The starting design was an 83-residue helical minibinder, and its target was a DUF3990 domain-containing protein from Prevotella.

Target: MILYHGSNQIIEQIDLSKGRKGKDFGQGFYLSDSFEQAKLMAENTVARMECGESCITKFEFDDNLLHSPVDVKVKLFTEYNIEWARFIIANRNNRSTSAIHNYDIVYGPIADDRVGLQLQRYRQQYISLEQLVEELKYKRPTFQYFFGTEKAICHLIIMKG

Starting design: MSRADRRVARMLEEVAERATREIRESHPDDYEDIIDNVMEQIGRLIKLSAYLDGVSEEEAQRRLLPYINRALDAVERQVNAMQ

This is the structural model for those sequences.
């Protein structure tokens, strides 16, 4: 399958240490299977960094690895649920340089602004976890692919052109 | 409802009203900061209520929870309306 990375520059080499902390699945390299989502990510990065231009880098990835993993640990979240919500909150709260999970690859929903508000309400204990899941169960998720280790990124092949 | 509860409940309504106006007048990129500020204001109001009523913050939060969630529902409706 083809995965897309949106940035203010073309990616020639993946550098996991450049990843931002406190993201949904932790510090690592995030990809989308949607060109349109990657384009939005690129535009947002250009606006935030105020340099470069919107760039999309394509990667070849064998998606059989997600369901029949070899030499990697994979976590799949197929919907908004309690397990996903707990995972997102734990990773977003992680201020340290050490990961809080041992997965090499994580697939799952993105927490957008609307989902983000409900996650904050749960974090502050204004709603229960059951209420959070009920708020989210009718929303259609947009998905992301997290690559957190050197073993994971070895399965990504940069497509030039 | 105690006199302090009525005062803090009105202050929670005012927080929501200001936040919904800010969201209407702002770019979506600013919504996270607006929401963070709302959460900080609610936290301060819980502490104020606890002080005024001589109860723990946990008890004050439990007593205010319907008003807190009414305020946050209004903020959510405004975020949804911007789509």
């Amino acid at each position: 399958m083809i995965l897309y990375h949106g940035s203010n520059q073309i990616i020639e080499q993946i550098d996991l240490s450049k990843g931002r902390k406190g993201k949904d699945f932790g510090q690592g390299f995030y990809l989308s299977d949607s060109f349109e989502q990657a384009k939005l990510m690129a535009e947002n990065t250009v606006a935030r960094m105020e340099c470069g231009e919107s760039c999309i880098t394509k990667f070849e990835f064998d998606d059989n690895l997600l369901h029949s993993p070899v030499d990697v640990k994979v976590k799949l979240f197929t919907e908004y649920n309690i397990e996903w919500a707990r995972f997102i909150i734990a990773n977003r709260n992680n201020r340290s340089t050490s990961a809080i999970h041992n997965y090499d690859i994580v697939y799952g929903p993105i927490a957008d602004d609307r989902v983000g508000l409900q996650l904050q309400r749960y974090r502050q204990q204004y709603i229960s976890l059951e209420q959070l899941v009920e708020e989210l169960k009718y929303k259609r998720p947009t998905f992301q692919y997290f690559f957190g280790t050197e073993k994971a990124i070895c399965h990504l092949i940069i497509m030039k052109g | 409802m105690s006199r302090a509860d009525r005062r803090v409940a009105r202050m929670l309504e005012e927080v929501a009203e200001r936040a919904t106006r800010e969201i209407r007048e702002s770019h979506p990129d600013d919504y996270e900061d607006i929401i963070d500020n709302v959460m900080e204001q609610i936290g301060r109001l819980i502490k104020l209520s606890a002080y005024l009523d001589g109860v723990s913050e946990e008890e004050a939060q439990r007593r205010l929870l319907p008003y807190i969630n009414r305020a946050l529902d209004a903020v959510e409706r405004q975020v949804n309306a911007m789509q």

Every structure and every change in binding here was computed, not measured.

The binder met the target with helices 2 and 3. Its M39, I42, I46, Q61, L65, I68, N69 and L72 gathered around Y126, on a target loop. Its N69, D73 and E76 made polar contacts with R121 on the adjoining target helix, where binder I35 also rested against target L117.

## Mutant 1: M39W/E76S

Our model estimated that M39W/E76S sharply diminished binding, and it could not place the binder reliably. M39 had lain against the target's Q120, R121 and Y126, while E76 had bonded to its Q118 and R121. Tryptophan may have been too bulky, or serine too short.

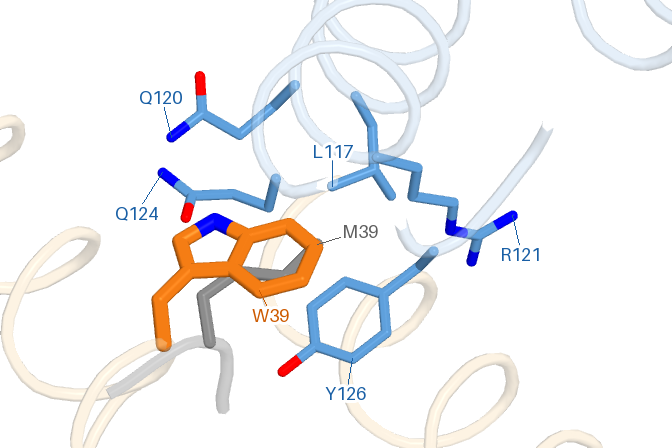
M39W near target R121 and Y126, with the old side chain gray, the new one orange and target residues blue. In every panel, a dashed line is a polar contact in that particular model; only those that persist from model to model count as bonds in the text.

## Mutant 2: I42F/L72Q

With I42F/L72Q installed, the design was predicted to be a far inferior binder, with no dependable pose. Both original residues had touched target Y126. A larger ring could have crowded that tyrosine, and a polar amide could have spoiled its greasy surroundings.

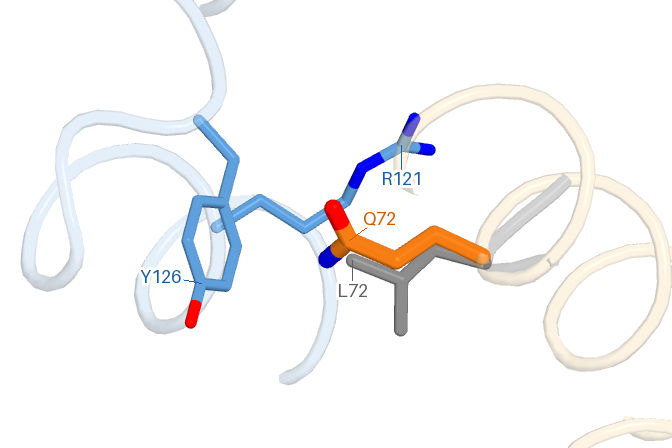
L72Q, overlaid on the baseline pose, beside target R121 and Y126.

## Mutant 3: N69D

N69D versus the baseline: a large predicted advantage to the baseline. N69 had hydrogen-bonded to target R121 and the backbone of Y126, but the mutant found no convincing fit. Aspartate has nearly the same shape yet cannot donate a hydrogen bond, which suggested that the amide mattered.

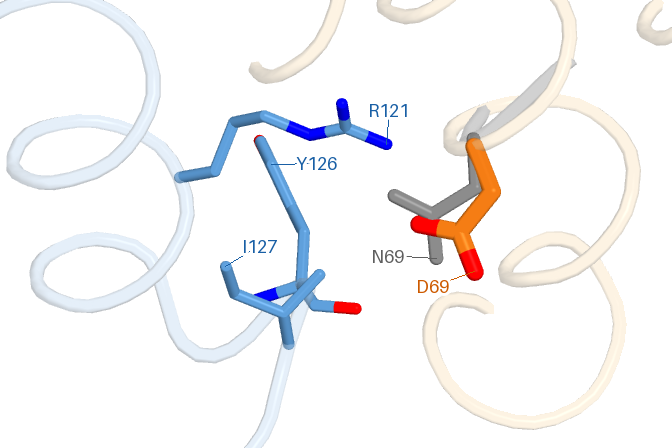
N69D, overlaid on the baseline pose, near target R121, Y126 and I127.

## Mutant 4: M39E/L72R

We estimated that M39E/L72R greatly weakened binding, leaving the pose uncertain. Two hydrophobic residues against target R121 and Y126 had become charged. Burying those charges was probably costly, though neither mutation could be blamed alone.

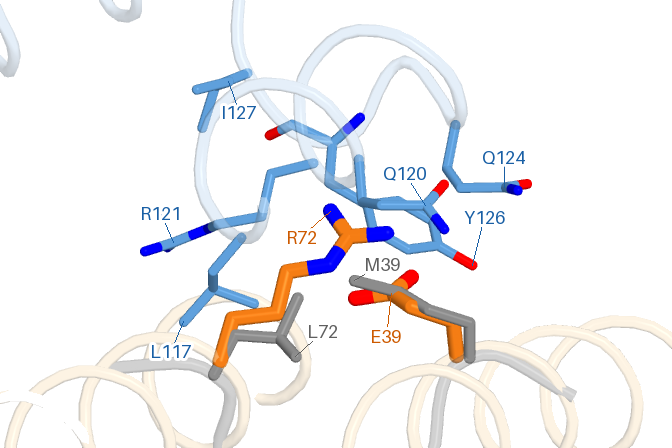
M39E/L72R, overlaid on the baseline pose, around target R121 and Y126.

## Mutant 5: A4R/Q61K

With A4R/Q61K in place, we expected a roughly equivalent binder, and the baseline stayed. Position 4, on helix 1, made no lasting target contact either way. K61 lost glutamine's hydrogen bond to the backbone of target Q125 but still leaned on Y126, so that bond appeared dispensable.

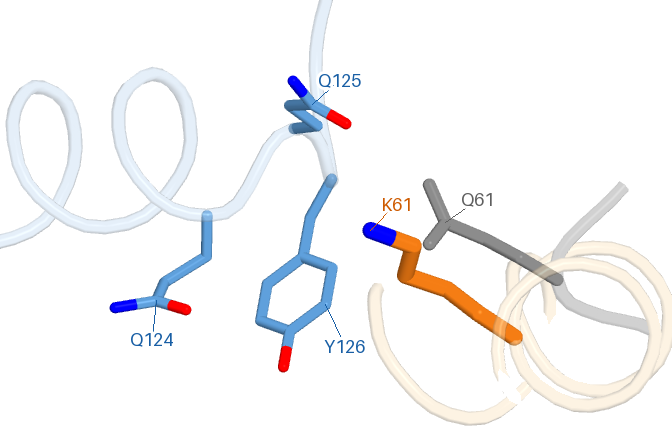
Q61K beside target Q124, Q125 and Y126.

## Mutant 6: E76H

E76H against the baseline was a predicted tie, and was not kept. Histidine gave up the salt bridge to target R121, but hydrogen-bonded to target E135, whose negative charge had been close to the glutamate's. Loss and relief may have cancelled.

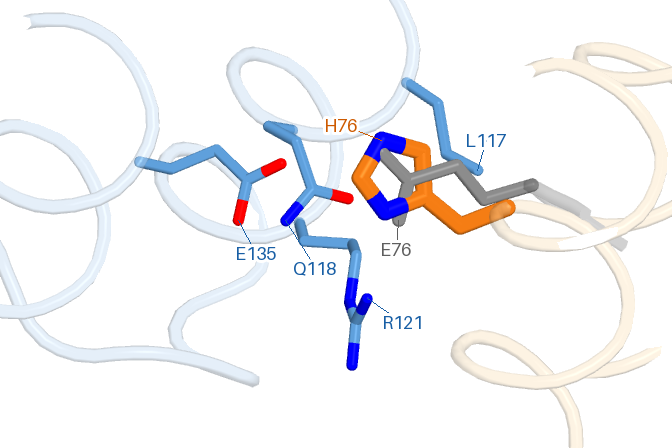
E76H among target L117, Q118, R121 and E135.

## Mutant 7: M39F

Our model estimated that M39F boosted binding, and this became the baseline. Phenylalanine kept methionine's contacts and added the target's L117 and Q124, while binder V75 also reached L117. The flat ring seemed to fill this site better, outweighing the loss of the binder's Q61 hydrogen bond and E76 salt bridge.

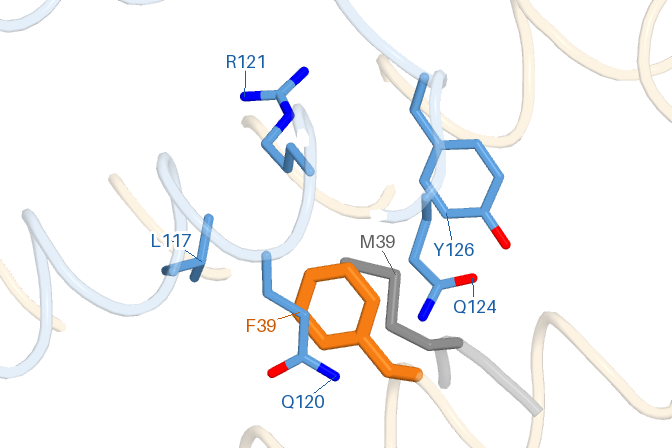
M39F against target L117, Q120, R121, Q124 and Y126.

## Mutant 8: I42V/L65W

Carrying I42V/L65W, the binder was predicted to be much poorer and could not be placed with confidence. Both positions had flanked target Y126. Valine may have left a gap, or tryptophan may have taken the tyrosine's room.

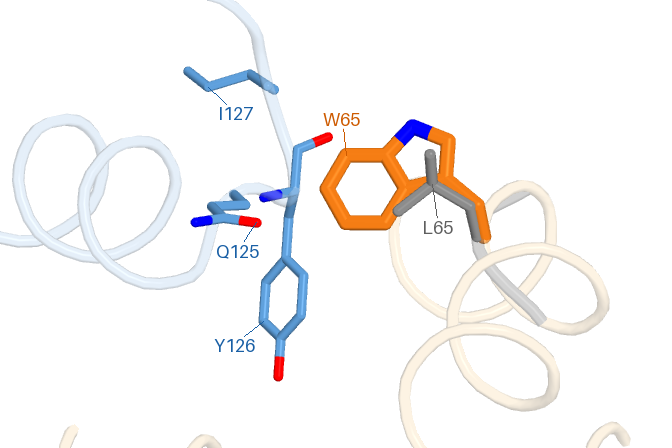
L65W, overlaid on the baseline pose, near target Q125, Y126 and I127.

## Mutant 9: F39L

Between F39L and the baseline, the prediction heavily favored the baseline. The ring had spanned the target from L117 to Y126, whereas leucine gave no trustworthy pose. Hydrophobicity alone was apparently insufficient: branched leucine may lack the reach of both phenylalanine and methionine.

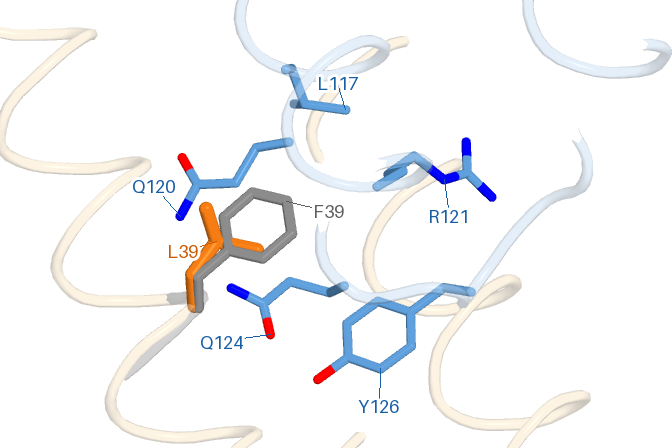
F39L, overlaid on the baseline pose, facing target L117, R121 and Y126.

## Mutant 10: F39P/V79A

The calculation indicated that F39P/V79A severely reduced binding, with no clear placement. V79 had only grazed target D113 and R114. Proline was the likelier culprit, since it removed the central ring and tends to break helices, but it was not tested alone.

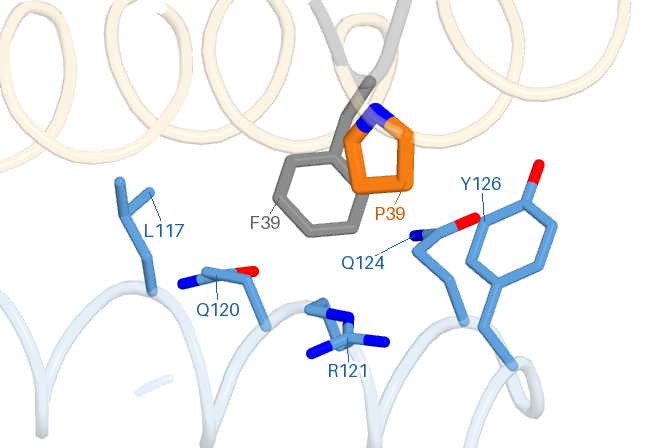
F39P near target L117, R121 and Y126.

## Mutant 11: D30F/E32R

With D30F/E32R installed, the design was predicted to be a superior binder and became the baseline. Early in helix 2, E32 had merely brushed target D113. R32 hydrogen-bonded to the backbone of target G22 and lay against R92 despite their like charges, while position 30 made no steady contact before or after.

Elsewhere, binder H27 and Y31 reached target A47 and D113, respectively, and binder E76 regained its bridge to target R121. The wider interface plausibly helped, with the credit belonging to the pair.

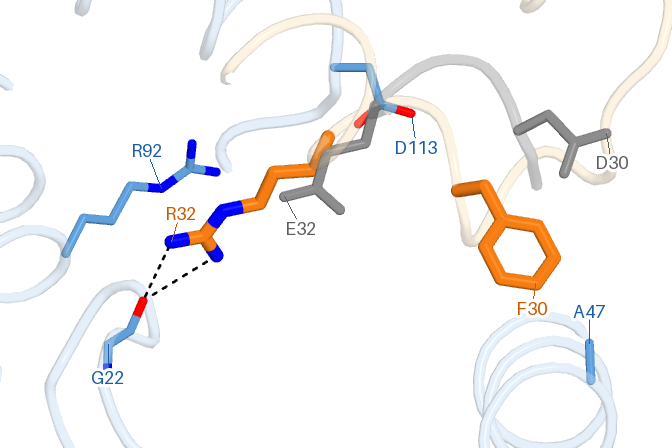
D30F/E32R with target G22, A47, R92 and D113.

## Mutant 12: H27Y/N69E

H27Y/N69E versus the baseline: predicted advantage to the baseline. In the binder's loop, Y27 left target N44 and A47 to hydrogen-bond with D113. E69 lost the bonds to target R121 and Y126, and binder R32 lost its bond to target G22. The result echoed N69D, although either mutation could have contributed.

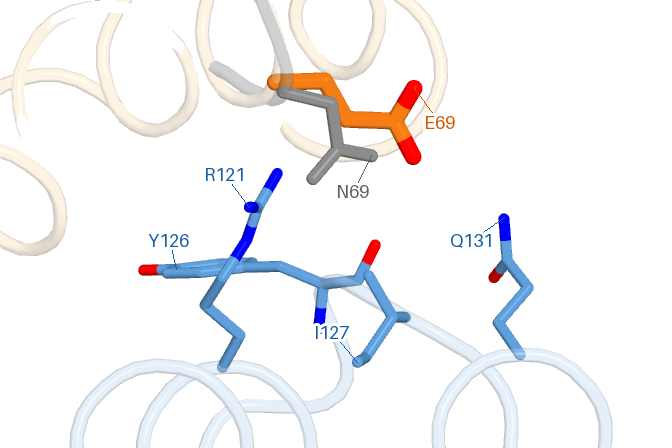
N69E near target R121, Y126, I127 and Q131.

## Mutant 13: D5N/E76M

Our model estimated that D5N/E76M improved binding, and both were carried forward. Position 5 had no steady target contact. M76 traded salt bridges with target R114 and R121 for packing against R114 and Q118. A neutral side chain also ended the repulsion from target E135, a plausible source of the gain, though D5N could not be excluded.

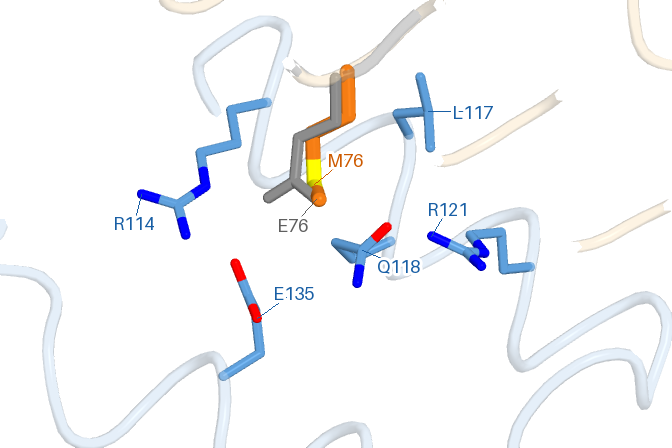
E76M among target R114, Q118, R121 and E135.

## Mutant 14: D29A

With D29A added, the binder was expected to be stronger, and it became the baseline. Alanine gave up a salt bridge to target R48 but still touched N44, and binder F30 now settled against R48. An exposed salt bridge is often worth little, and the ring's contact with arginine may have been worth more.

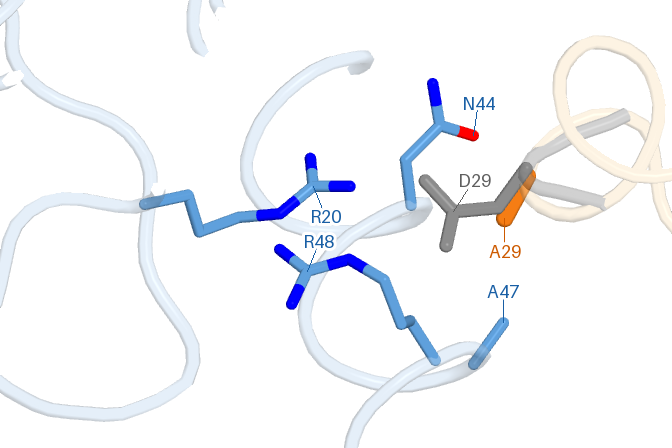
D29A near target N44, A47 and R48.

## Mutant 15: L72W

L72W lost to the baseline in predicted binding. Tryptophan kept the contacts with target R121 and Y126 and added L117, but binder V75 lost L117 and binder M76 shifted off target R114. The extra bulk seemed to unsettle its neighbors on helix 3.

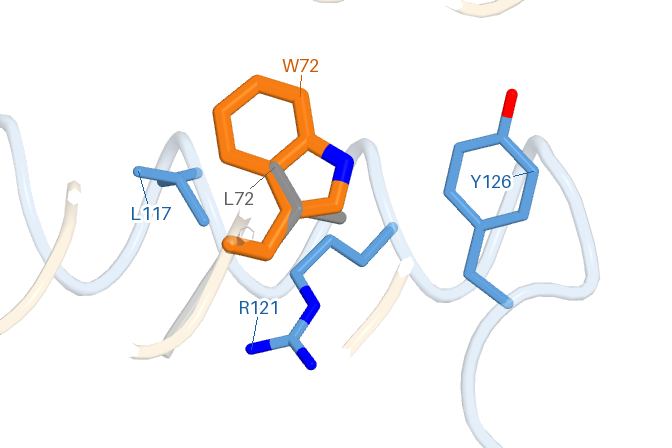
L72W against target L117, R121 and Y126.

## Mutant 16: P28R/D73E

We estimated that P28R/D73E diminished binding. E73 preserved the salt bridge to target R121. Proline had scarcely touched the target, while R28 reached its A47, and binder H27 and A29 lost their contacts in that patch. Removing proline may have rearranged the start of helix 2, though the longer E73 could also have carried a cost.

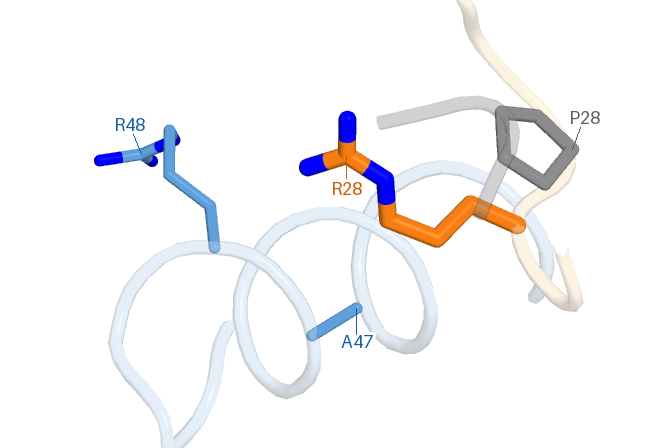
P28R beside target A47 and R48.

## Mutant 17: R32L/Q61N

With R32L/Q61N installed, the design was predicted to be an inferior binder. L32 touched target D113 instead of bonding to the backbone of G22. N61 still met target Y126 but lost the bond Q61 now made to the backbone of target Q124. Since position 61 had tolerated a similar loss earlier, suspicion fell more on R32L.

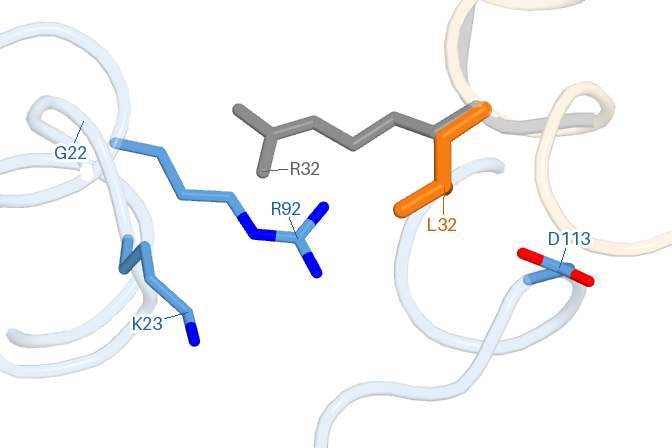
R32L with target G22, K23, R92 and D113.

## Mutant 18: D36E/N80E

D36E/N80E versus the baseline: a computed tie, so neither was kept. Both positions had little target contact by then, and the glutamates formed salt bridges, E36 with target R95 and E80 with target R114. The contacts did not explain the lack of gain.

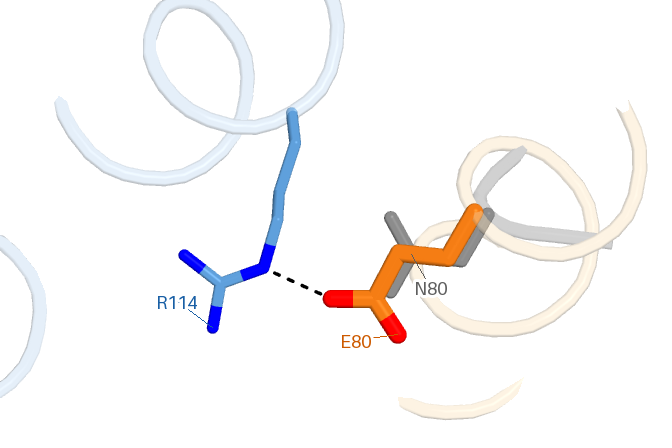
N80E beside target R114.

## What the predictions favored

The best design was mutant 14, carrying D5N/D29A/D30F/E32R/M39F/E76M. It had a confidently modelled interface and was predicted to bind far better than the start.

Final design: MSRANRRVARMLEEVAERATREIRESHPAFYRDIIDNVFEQIGRLIKLSAYLDGVSEEEAQRRLLPYINRALDAVMRQVNAMQ

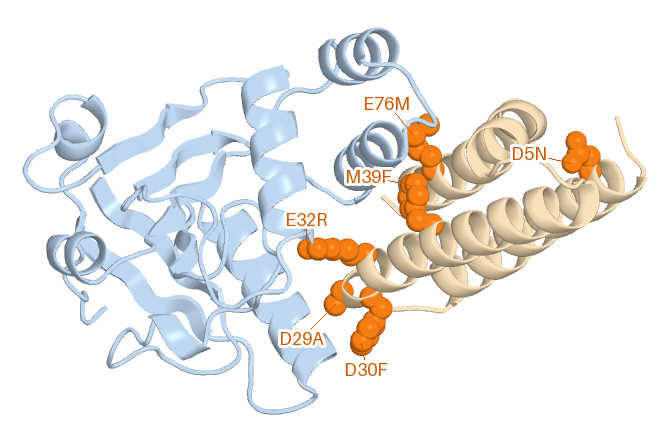
The final complex, with the target pale blue, the binder pale orange and side chains that differ from the start as orange spheres.

The predictions favored a close hydrophobic fit around target Y126, built from binder F39, I42, I46, L65, I68 and L72. Phenylalanine was the best residue tried at 39, methionine was workable, and leucine fared very badly. Beside that core, they favored the amide of N69, bonded to target R121 and the Y126 backbone, with binder D73 also pairing with R121.

At the edges, they favored neutral methionine at binder position 76, near target E135, and a second foothold early in helix 2. There, a small residue at 29 accompanied F30 resting on target R48, and arginine at 32 reached the backbone of target G22.

The changes to avoid were acids at 69, tryptophan at 72 and, judging from paired mutations, charges, proline or altered sizes in the rest of the core. Extra salt bridges at the rim did not by themselves improve predicted binding.